Student: An arginine on a strand of ADP-ribose pyrophosphatase, our target, forms a salt bridge with the starting nanobody. Numbering runs sequentially along each chain.

Target: MTLRIKPRAASSAIVRNGDRLLLVRRINPPSKDMFAFPGGRAEEGETPDETALRELHEETGIIARRPQLFATYDLPTRDAKGVLTSHYFLSVFTVETDADPLVTVGDDAADAGWYTLAEIRLLPAPESVVECAERLLA

Starting nanobody: QVQLVQSGGGLVQAGGSLRLSCAASVRNFSYYVMGWYRQAPGKQRELVADILNETHTNYADSGKGRFTISRDNAKNTVYLQMNRLKPEDTAVYYCHAANLFIDLPAAWGQGTQVTVSS

A model of the two together, with the target as the first chain:
């Protein structure tokens, strides 16, 4: 038994260009063809904002600036006996880019695109993504 | 916090049907992609199906056309209906929850044995 699973940091980035937000589509299972914001786990020594900017760049090629904290989520995960098996603290940032940033998808694990609120409501995206889009674009 | 408790499973003859259930202890169940994996003896754990909502599901080829994943967000529960079962479907079946904001580690249910006799 361990009492010492430390929260691990993760971040995601919301990029807005006009009336559109950047989403990535998962190309492979699990969650194939489902959409989310770019993001990932912090590397050792990264602050949450550094993680958001790095993951955005790795997944999409976009270099962004001025991350602003938008939301946080505390994500403990437990087994069937209630024992903590992992713990993430997720920080979600809005970021700024130059107009019409060039998207270069990193590899064959994901695809990226720009979507309006109307489109996002119809995409296979989790309700948390749709709710963020409504707060930002509605 | 995500905690997954499974029910269902058991022994069934080839051609039969079973329904697996998995109840989640979580505040925002609709934020999660829910899924079922299986692991047969000597094999790696493999995806069977996952579901975001009623219109967005994925199925592995091995169960496509025979298995149906569904979810009831009011009850925080995901189901796997398995029809026309074959001996090759014998495995421990695991419920899975994933949060798509980022590629976060999943929550797993405790597993349930499904055994299909010929």
């Amino acid at each position: 038994m361990t009492l010492r699973i430390k929260p691990r940091a993760a971040s995601s980035a919301i990029v807005r260009n006009g009336d559109r937000l950047l989403l990535v589509r998962r190309i492979n299972p699990p969650s194939k063809d489902m959409f989310a914001f770019p993001g990932g786990r912090a590397e050792e020594g990264e602050t949450p904002d550094e993680t958001a900017l790095r993951e955005l760049h790795e997944e999409t090629g976009i270099i962004a600036r001025r991350p602003q904290l938008f939301a946080t989520y505390d994500l403990p995960t437990r087994d069937a006996k209630g024992v903590l098996t992992s713990h993430y603290f997720l920080s979600v940032f809005t970021v700024e880019t130059d107009a019409d940033p060039l998207v270069t998808v990193g590899d064959d694990a994901a695809d990226a695109g720009w979507y309006t609120l109307a489109e996002i409501r119809l995409l296979p995206a989790p309700e948390s993504v749709v709710e963020c889009a409504e707060r930002l674009l509605a | 916090q995500v905690q997954l408790v499974q029910s269902g499973g058991g022994l069934v003859q080839a051609g039969g049907s079973l329904r697996l259930s998995c109840a989640a202890s979580v505040r925002n169940f609709s934020y999660y992609v829910m899924g079922w994996y299986r692991q047969a003896p000597g094999k790696q754990r493999e995806l069977v199906a996952d579901i975001l909502n009623e219109t967005h599901t994925n199925y592995a080829d091995s169960g496509k056309g025979r298995f149906t994943i569904s979810r009831d967000n009011a009850k925080n529960t995901v189901y796997l209906q398995m029809n026309r079962l074959k001996p090759e479907d014998t495995a421990v079946y695991y419920c899975h929850a994933a949060n798509l904001f980022i590629d976060l580690p999943a929550a797993w249910g405790q597993g349930t044995q499904v055994t299909v006799s010929s």

Tutor: That is target R26, paired with binder D103 in CDR3. All structures and binding effects here are predictions, as none of these nanobodies has been made or assayed.

Student: What does L52->F do in the binder's CDR2?

Tutor: It is strongly disfavored by the calculation. Leucine nestles against target M34, P124, A125 and P126, while the mutant has no reliable placement. Perhaps the ring is too bulky for this hydrophobic patch.

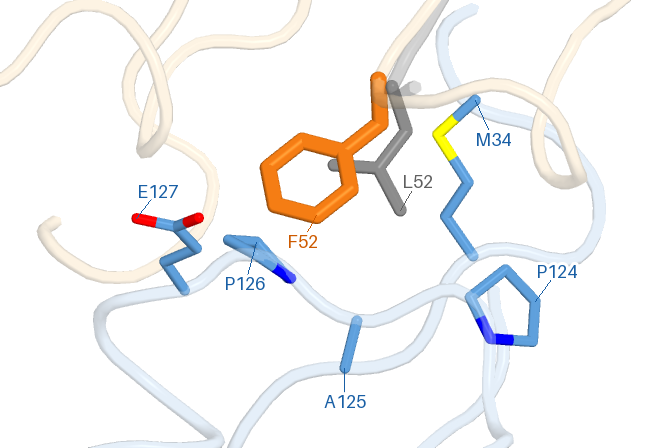
L52->F is overlaid on the parent's pose near target M34 and P124 to E127, with the old side chain gray, the new orange and target residues blue. Dashes in these pictures mark polar contacts in a single prediction; a bond that most other predictions lack is treated as absent in the text.

Student: How about Y31->N in CDR1, with L104->W and P105->E in CDR3?

Tutor: Together they are predicted to be very harmful. Binder Y31 lies against target E127, S128 and E131, hydrogen-bonding to E131, while binder L104 and P105 touch target Y88. The mutant's pose is uncertain, and no single mutation can be blamed.

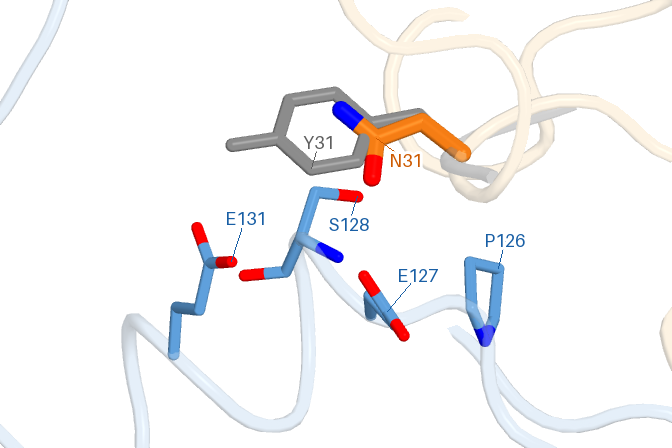
Y31->N is overlaid near target E127, S128 and E131.

Student: And N58->Y in CDR2?

Tutor: The calculation favors it, so it joins the parent sequence. A hydrogen bond to the backbone of target K32 gives way to packing against target P29 and K32, and binder L47 gains contact with target P30. An aromatic face plausibly suits this proline-rich loop.

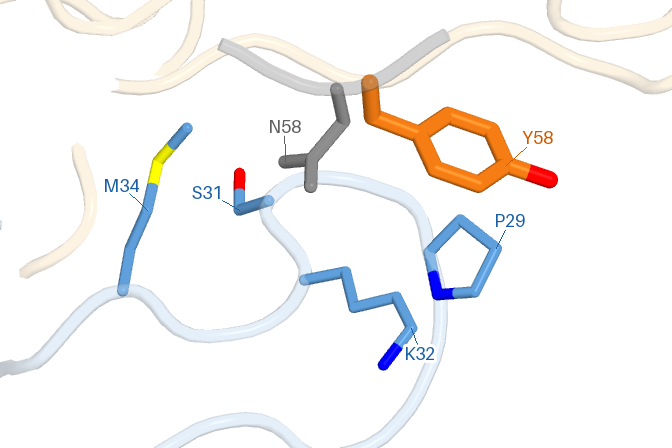
N58->Y appears beside target P29 and K32.

Student: What about D50->T in CDR2, with D103->V and L104->Y?

Tutor: This mutant is heavily disfavored, with no convincing complex modelled. In the parent, binder D50 hydrogen-bonds to the backbone of target S31, D103 pairs with target R26, and L104 touches target R41 and Y88. Losing both carboxylates may matter, but the effects are entangled.

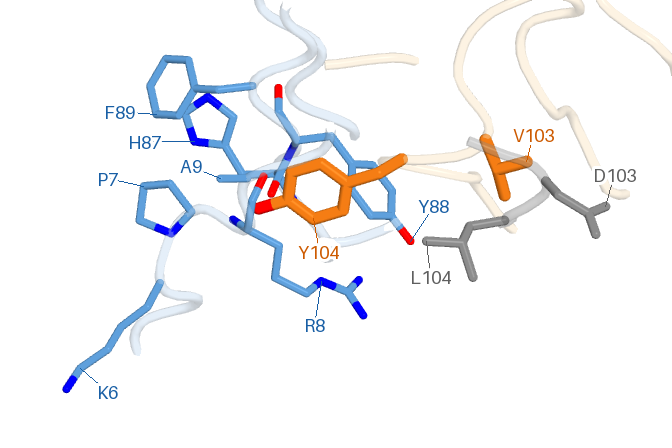
D103->V and L104->Y are overlaid near target K6 to A9 and Y88.

Student: Suppose we make I102->G in CDR3?

Tutor: The prediction is severe harm. Isoleucine rests on target A10 and L90, and without it the pose becomes doubtful. In this parent, the lost packing apparently goes uncompensated.

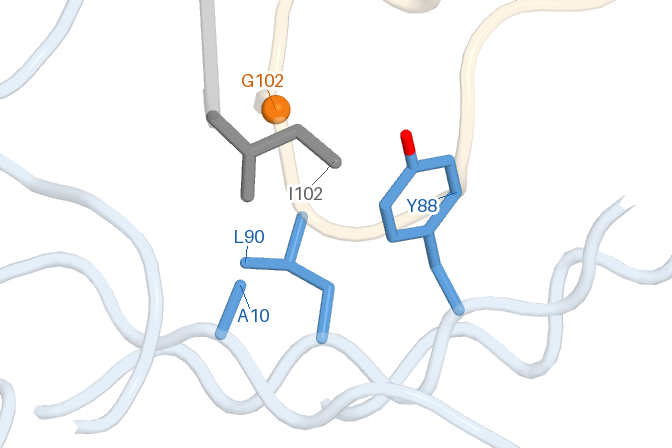
I102->G is overlaid near target A10, Y88 and L90.

Student: And its neighbor, D103->Y?

Tutor: That is also strongly disfavored. Tyrosine cannot keep the salt bridge to target R26, and no dependable pose emerges to show a replacement contact.

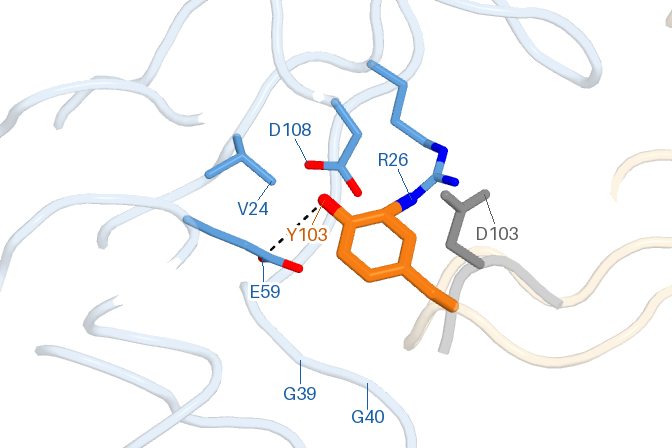
D103->Y is shown with target R26, G39 and G40.

Student: What of S30->A and Y32->V in CDR1, plus L104->K?

Tutor: They are predicted to do great harm. Binder S30 hydrogen-bonds to target E127, Y32 grazes target L75, and L104 meets target R41 and Y88. Losing a hydroxyl or placing lysine near arginine could hurt, but the mutant's geometry is too uncertain to tell.

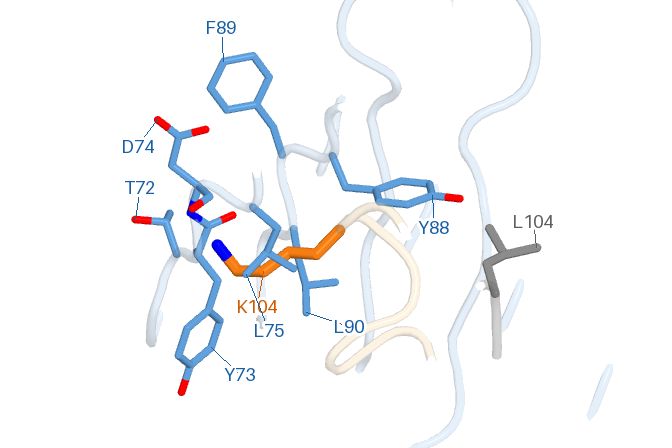
L104->K is overlaid near target L75, Y88 and L90.

Student: How does A106->L in CDR3 fare?

Tutor: It is predicted to be helpful and enters the parent sequence. Leucine keeps alanine's backbone hydrogen bond to target T77, adds one to S86, and leans on Y88. The larger side chain probably covers aromatic surface that alanine cannot reach.

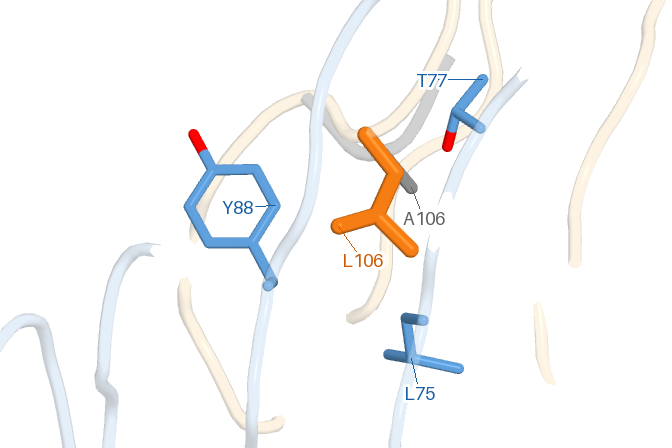
A106->L appears beside target L75, T77 and Y88.

Student: And L100->M, in the same loop?

Tutor: The calculation disfavors it. Leucine contacts target A36 and P126, whereas methionine retains only P126. A branched side chain seems to fill this space better.

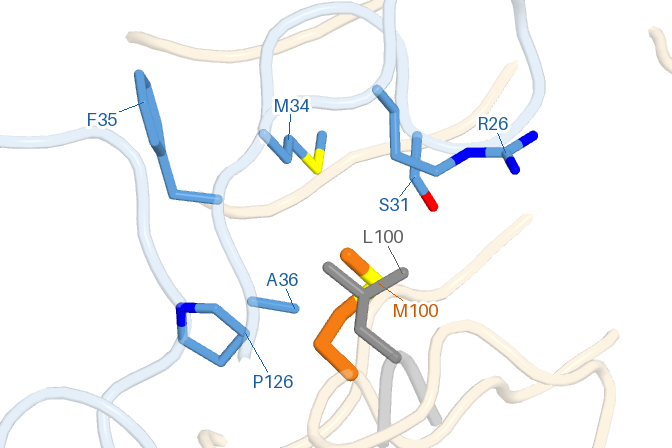
L100->M is shown among target M34, A36 and P126.

Student: What happens with D103->S?

Tutor: It is predicted to be harmful. The salt bridge to target R26 becomes a hydrogen bond, and binder F101 loses contact with target Y73. A small neutral hydroxyl appears to be only a partial substitute.

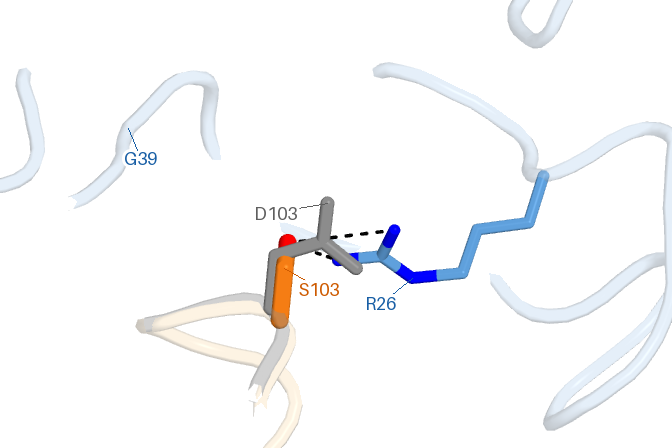
D103->S appears with target R26 and G39.

Student: How about L100->M, F101->Y and L104->A together?

Tutor: That trio is strongly disfavored and cannot be placed with confidence. The parent's F101 occupies a largely hydrophobic pocket of target F37, Y73, L90, V92, S128 and V129, where a hydroxyl may fit poorly. However, L100->M is already disfavored alone, and alanine would likely lose L104's packing against target R41 and Y88.

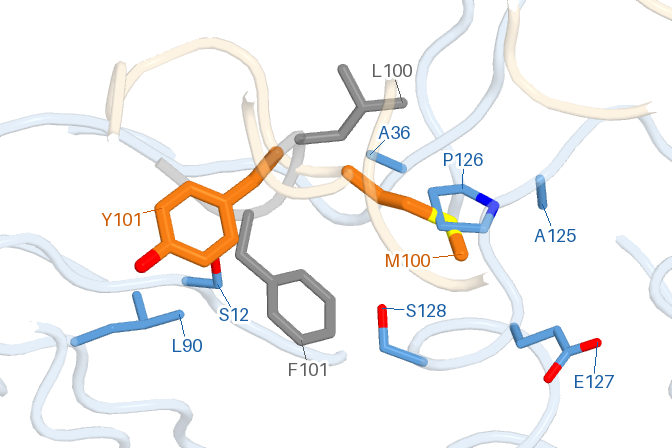
F101->Y and L100->M are overlaid near target S12, A36, L90 and P126.

Student: What does Y31->H do?

Tutor: A large loss is predicted. Histidine still touches target E127 and S128 but loses both packing and hydrogen bonding with E131, perhaps for lack of reach. Farther away, binder V2 and L106 lose backbone hydrogen bonds to target R78 and S86, and binder A107 leaves target T77.

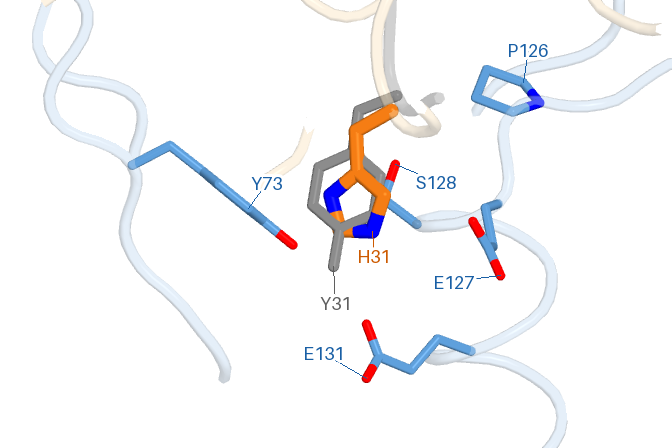
Y31->H is shown beside target E127, S128 and E131.

Student: And H56->F in CDR2?

Tutor: It is disfavored by the calculation. Both rings rest on target P124, so the contacts do not explain the difference.

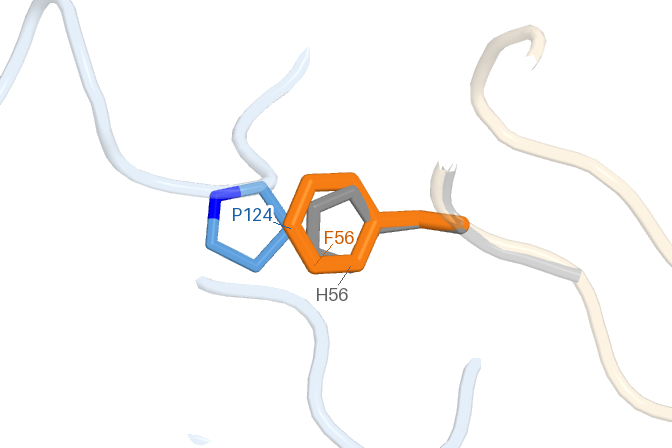
H56->F appears beside target P124.

Student: What if CDR3 takes N99->L, I102->G and D103->Y at once?

Tutor: The calculation strongly favors this mutant, which becomes the parent sequence. Binder L99 brushes target L75, as asparagine does, and also L90 and S128. G102 gives up packing on target A10, Y88 and L90, but it and binder L100 now form backbone-to-backbone hydrogen bonds with target F37. Y103 trades the salt bridge for packing against target R26, P30 and S31. Binder S30 and Y31 gain backbone hydrogen bonds to target E127 and S128, while binder L104 leaves target R41.

Two of these mutations are strongly disfavored singly, in an earlier parent. Glycine may let the loop settle in a way that accommodates tyrosine, possibly helped by L99 or L106, but no one mutation can take the credit.

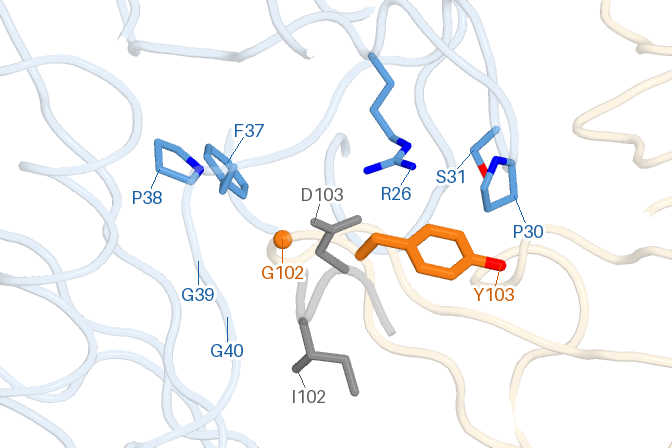
I102->G and D103->Y appear near target R26, P30 and F37, with the old binder overlaid on the new pose.

Student: What follows from G102->Y?

Tutor: It is predicted to be very harmful. Tyrosine touches target E44 instead of bonding to the F37 backbone. Binder S30 and Y31 lose their new backbone bonds, and L100 loses contact with target S31. This loop arrangement probably has no room for a ring there.

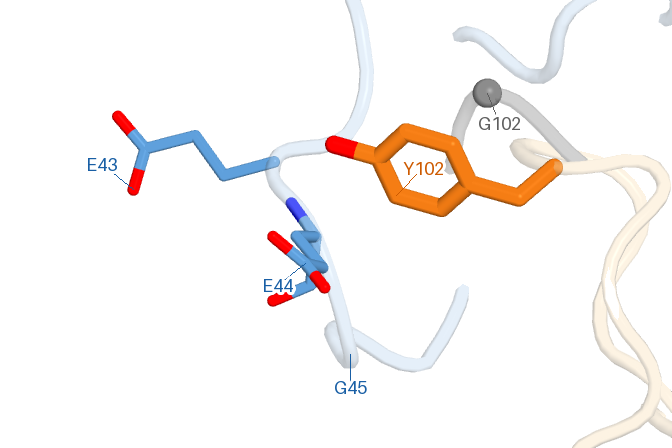
G102->Y appears near target E43, E44 and G45, with the old binder overlaid on the new pose.

Student: And Y58->I with L99->R and A107->N?

Tutor: These are sharply disfavored, leaving no trustworthy pose. In the parent, Y58 covers target P29 and K32, L99 skims target L75, L90 and S128, and A107 in CDR3 touches target T77. A charge near those leucines could be costly, though the other mutations may contribute.

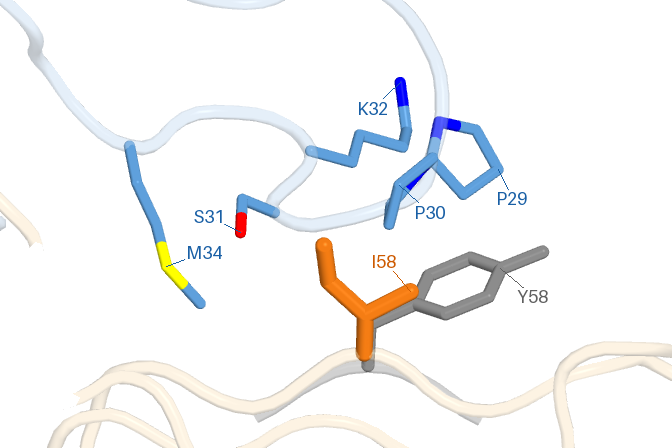
Y58->I is overlaid near target P29 and K32.

Student: What about Y31->P?

Tutor: The calculation strongly disfavors it, and the binding mode is unresolved. Proline has neither tyrosine's hydroxyl for target E131 nor its aromatic face for E127 and S128. Its constrained backbone may also disturb the hydrogen bond to target S128.

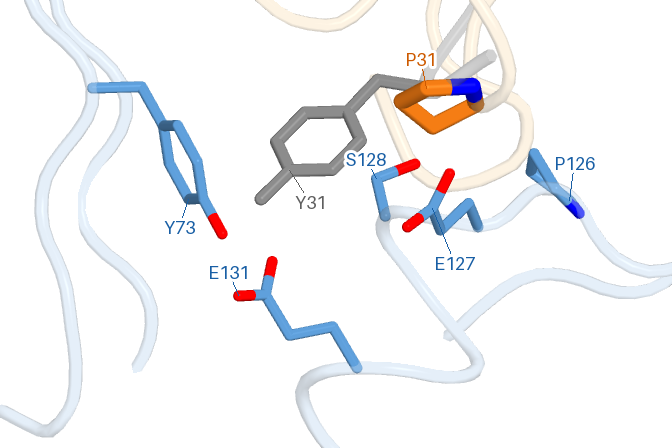
Y31->P is overlaid near target E127, S128 and E131.

Student: Which design comes out best overall?

Tutor: The one carrying N58->Y, N99->L, I102->G, D103->Y and A106->L, which is predicted to be far better than the start.

Its sequence: QVQLVQSGGGLVQAGGSLRLSCAASVRNFSYYVMGWYRQAPGKQRELVADILNETHTYYADSGKGRFTISRDNAKNTVYLQMNRLKPEDTAVYYCHAALLFGYLPLAWGQGTQVTVSS

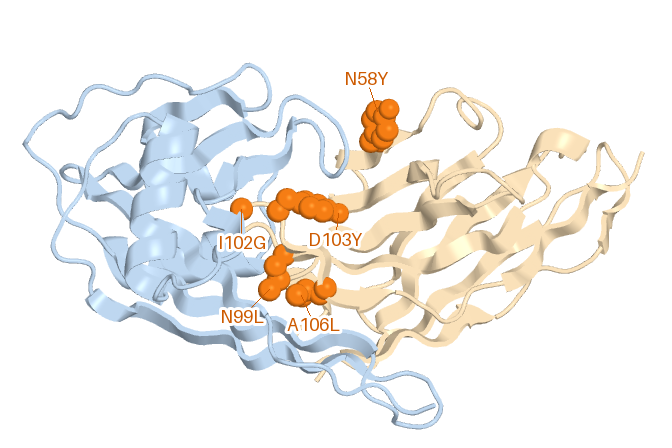
The whole complex shows the target in pale blue and the binder in pale orange, with side chains that differ from the start as orange spheres.

Student: So what does this target want from a binder?

Tutor: The predictions favor a largely hydrophobic CDR3: F101 in the pocket around target F37, Y73 and L90, L100 against target A36 and P126, and L106 on target Y88. They favor L99, G102 and Y103 as a set, with the loop's backbone bonded to target F37 and tyrosine against target R26. Without that set, aspartate is the best of the residues tried at 103.

Outside CDR3, they favor Y31 reaching target E131, Y58 against target P29 and K32, and L52 and H56 by target P124. They argue against phenylalanine at binder position 52 or 56, methionine at 100, tyrosine at 102, and histidine or proline at 31.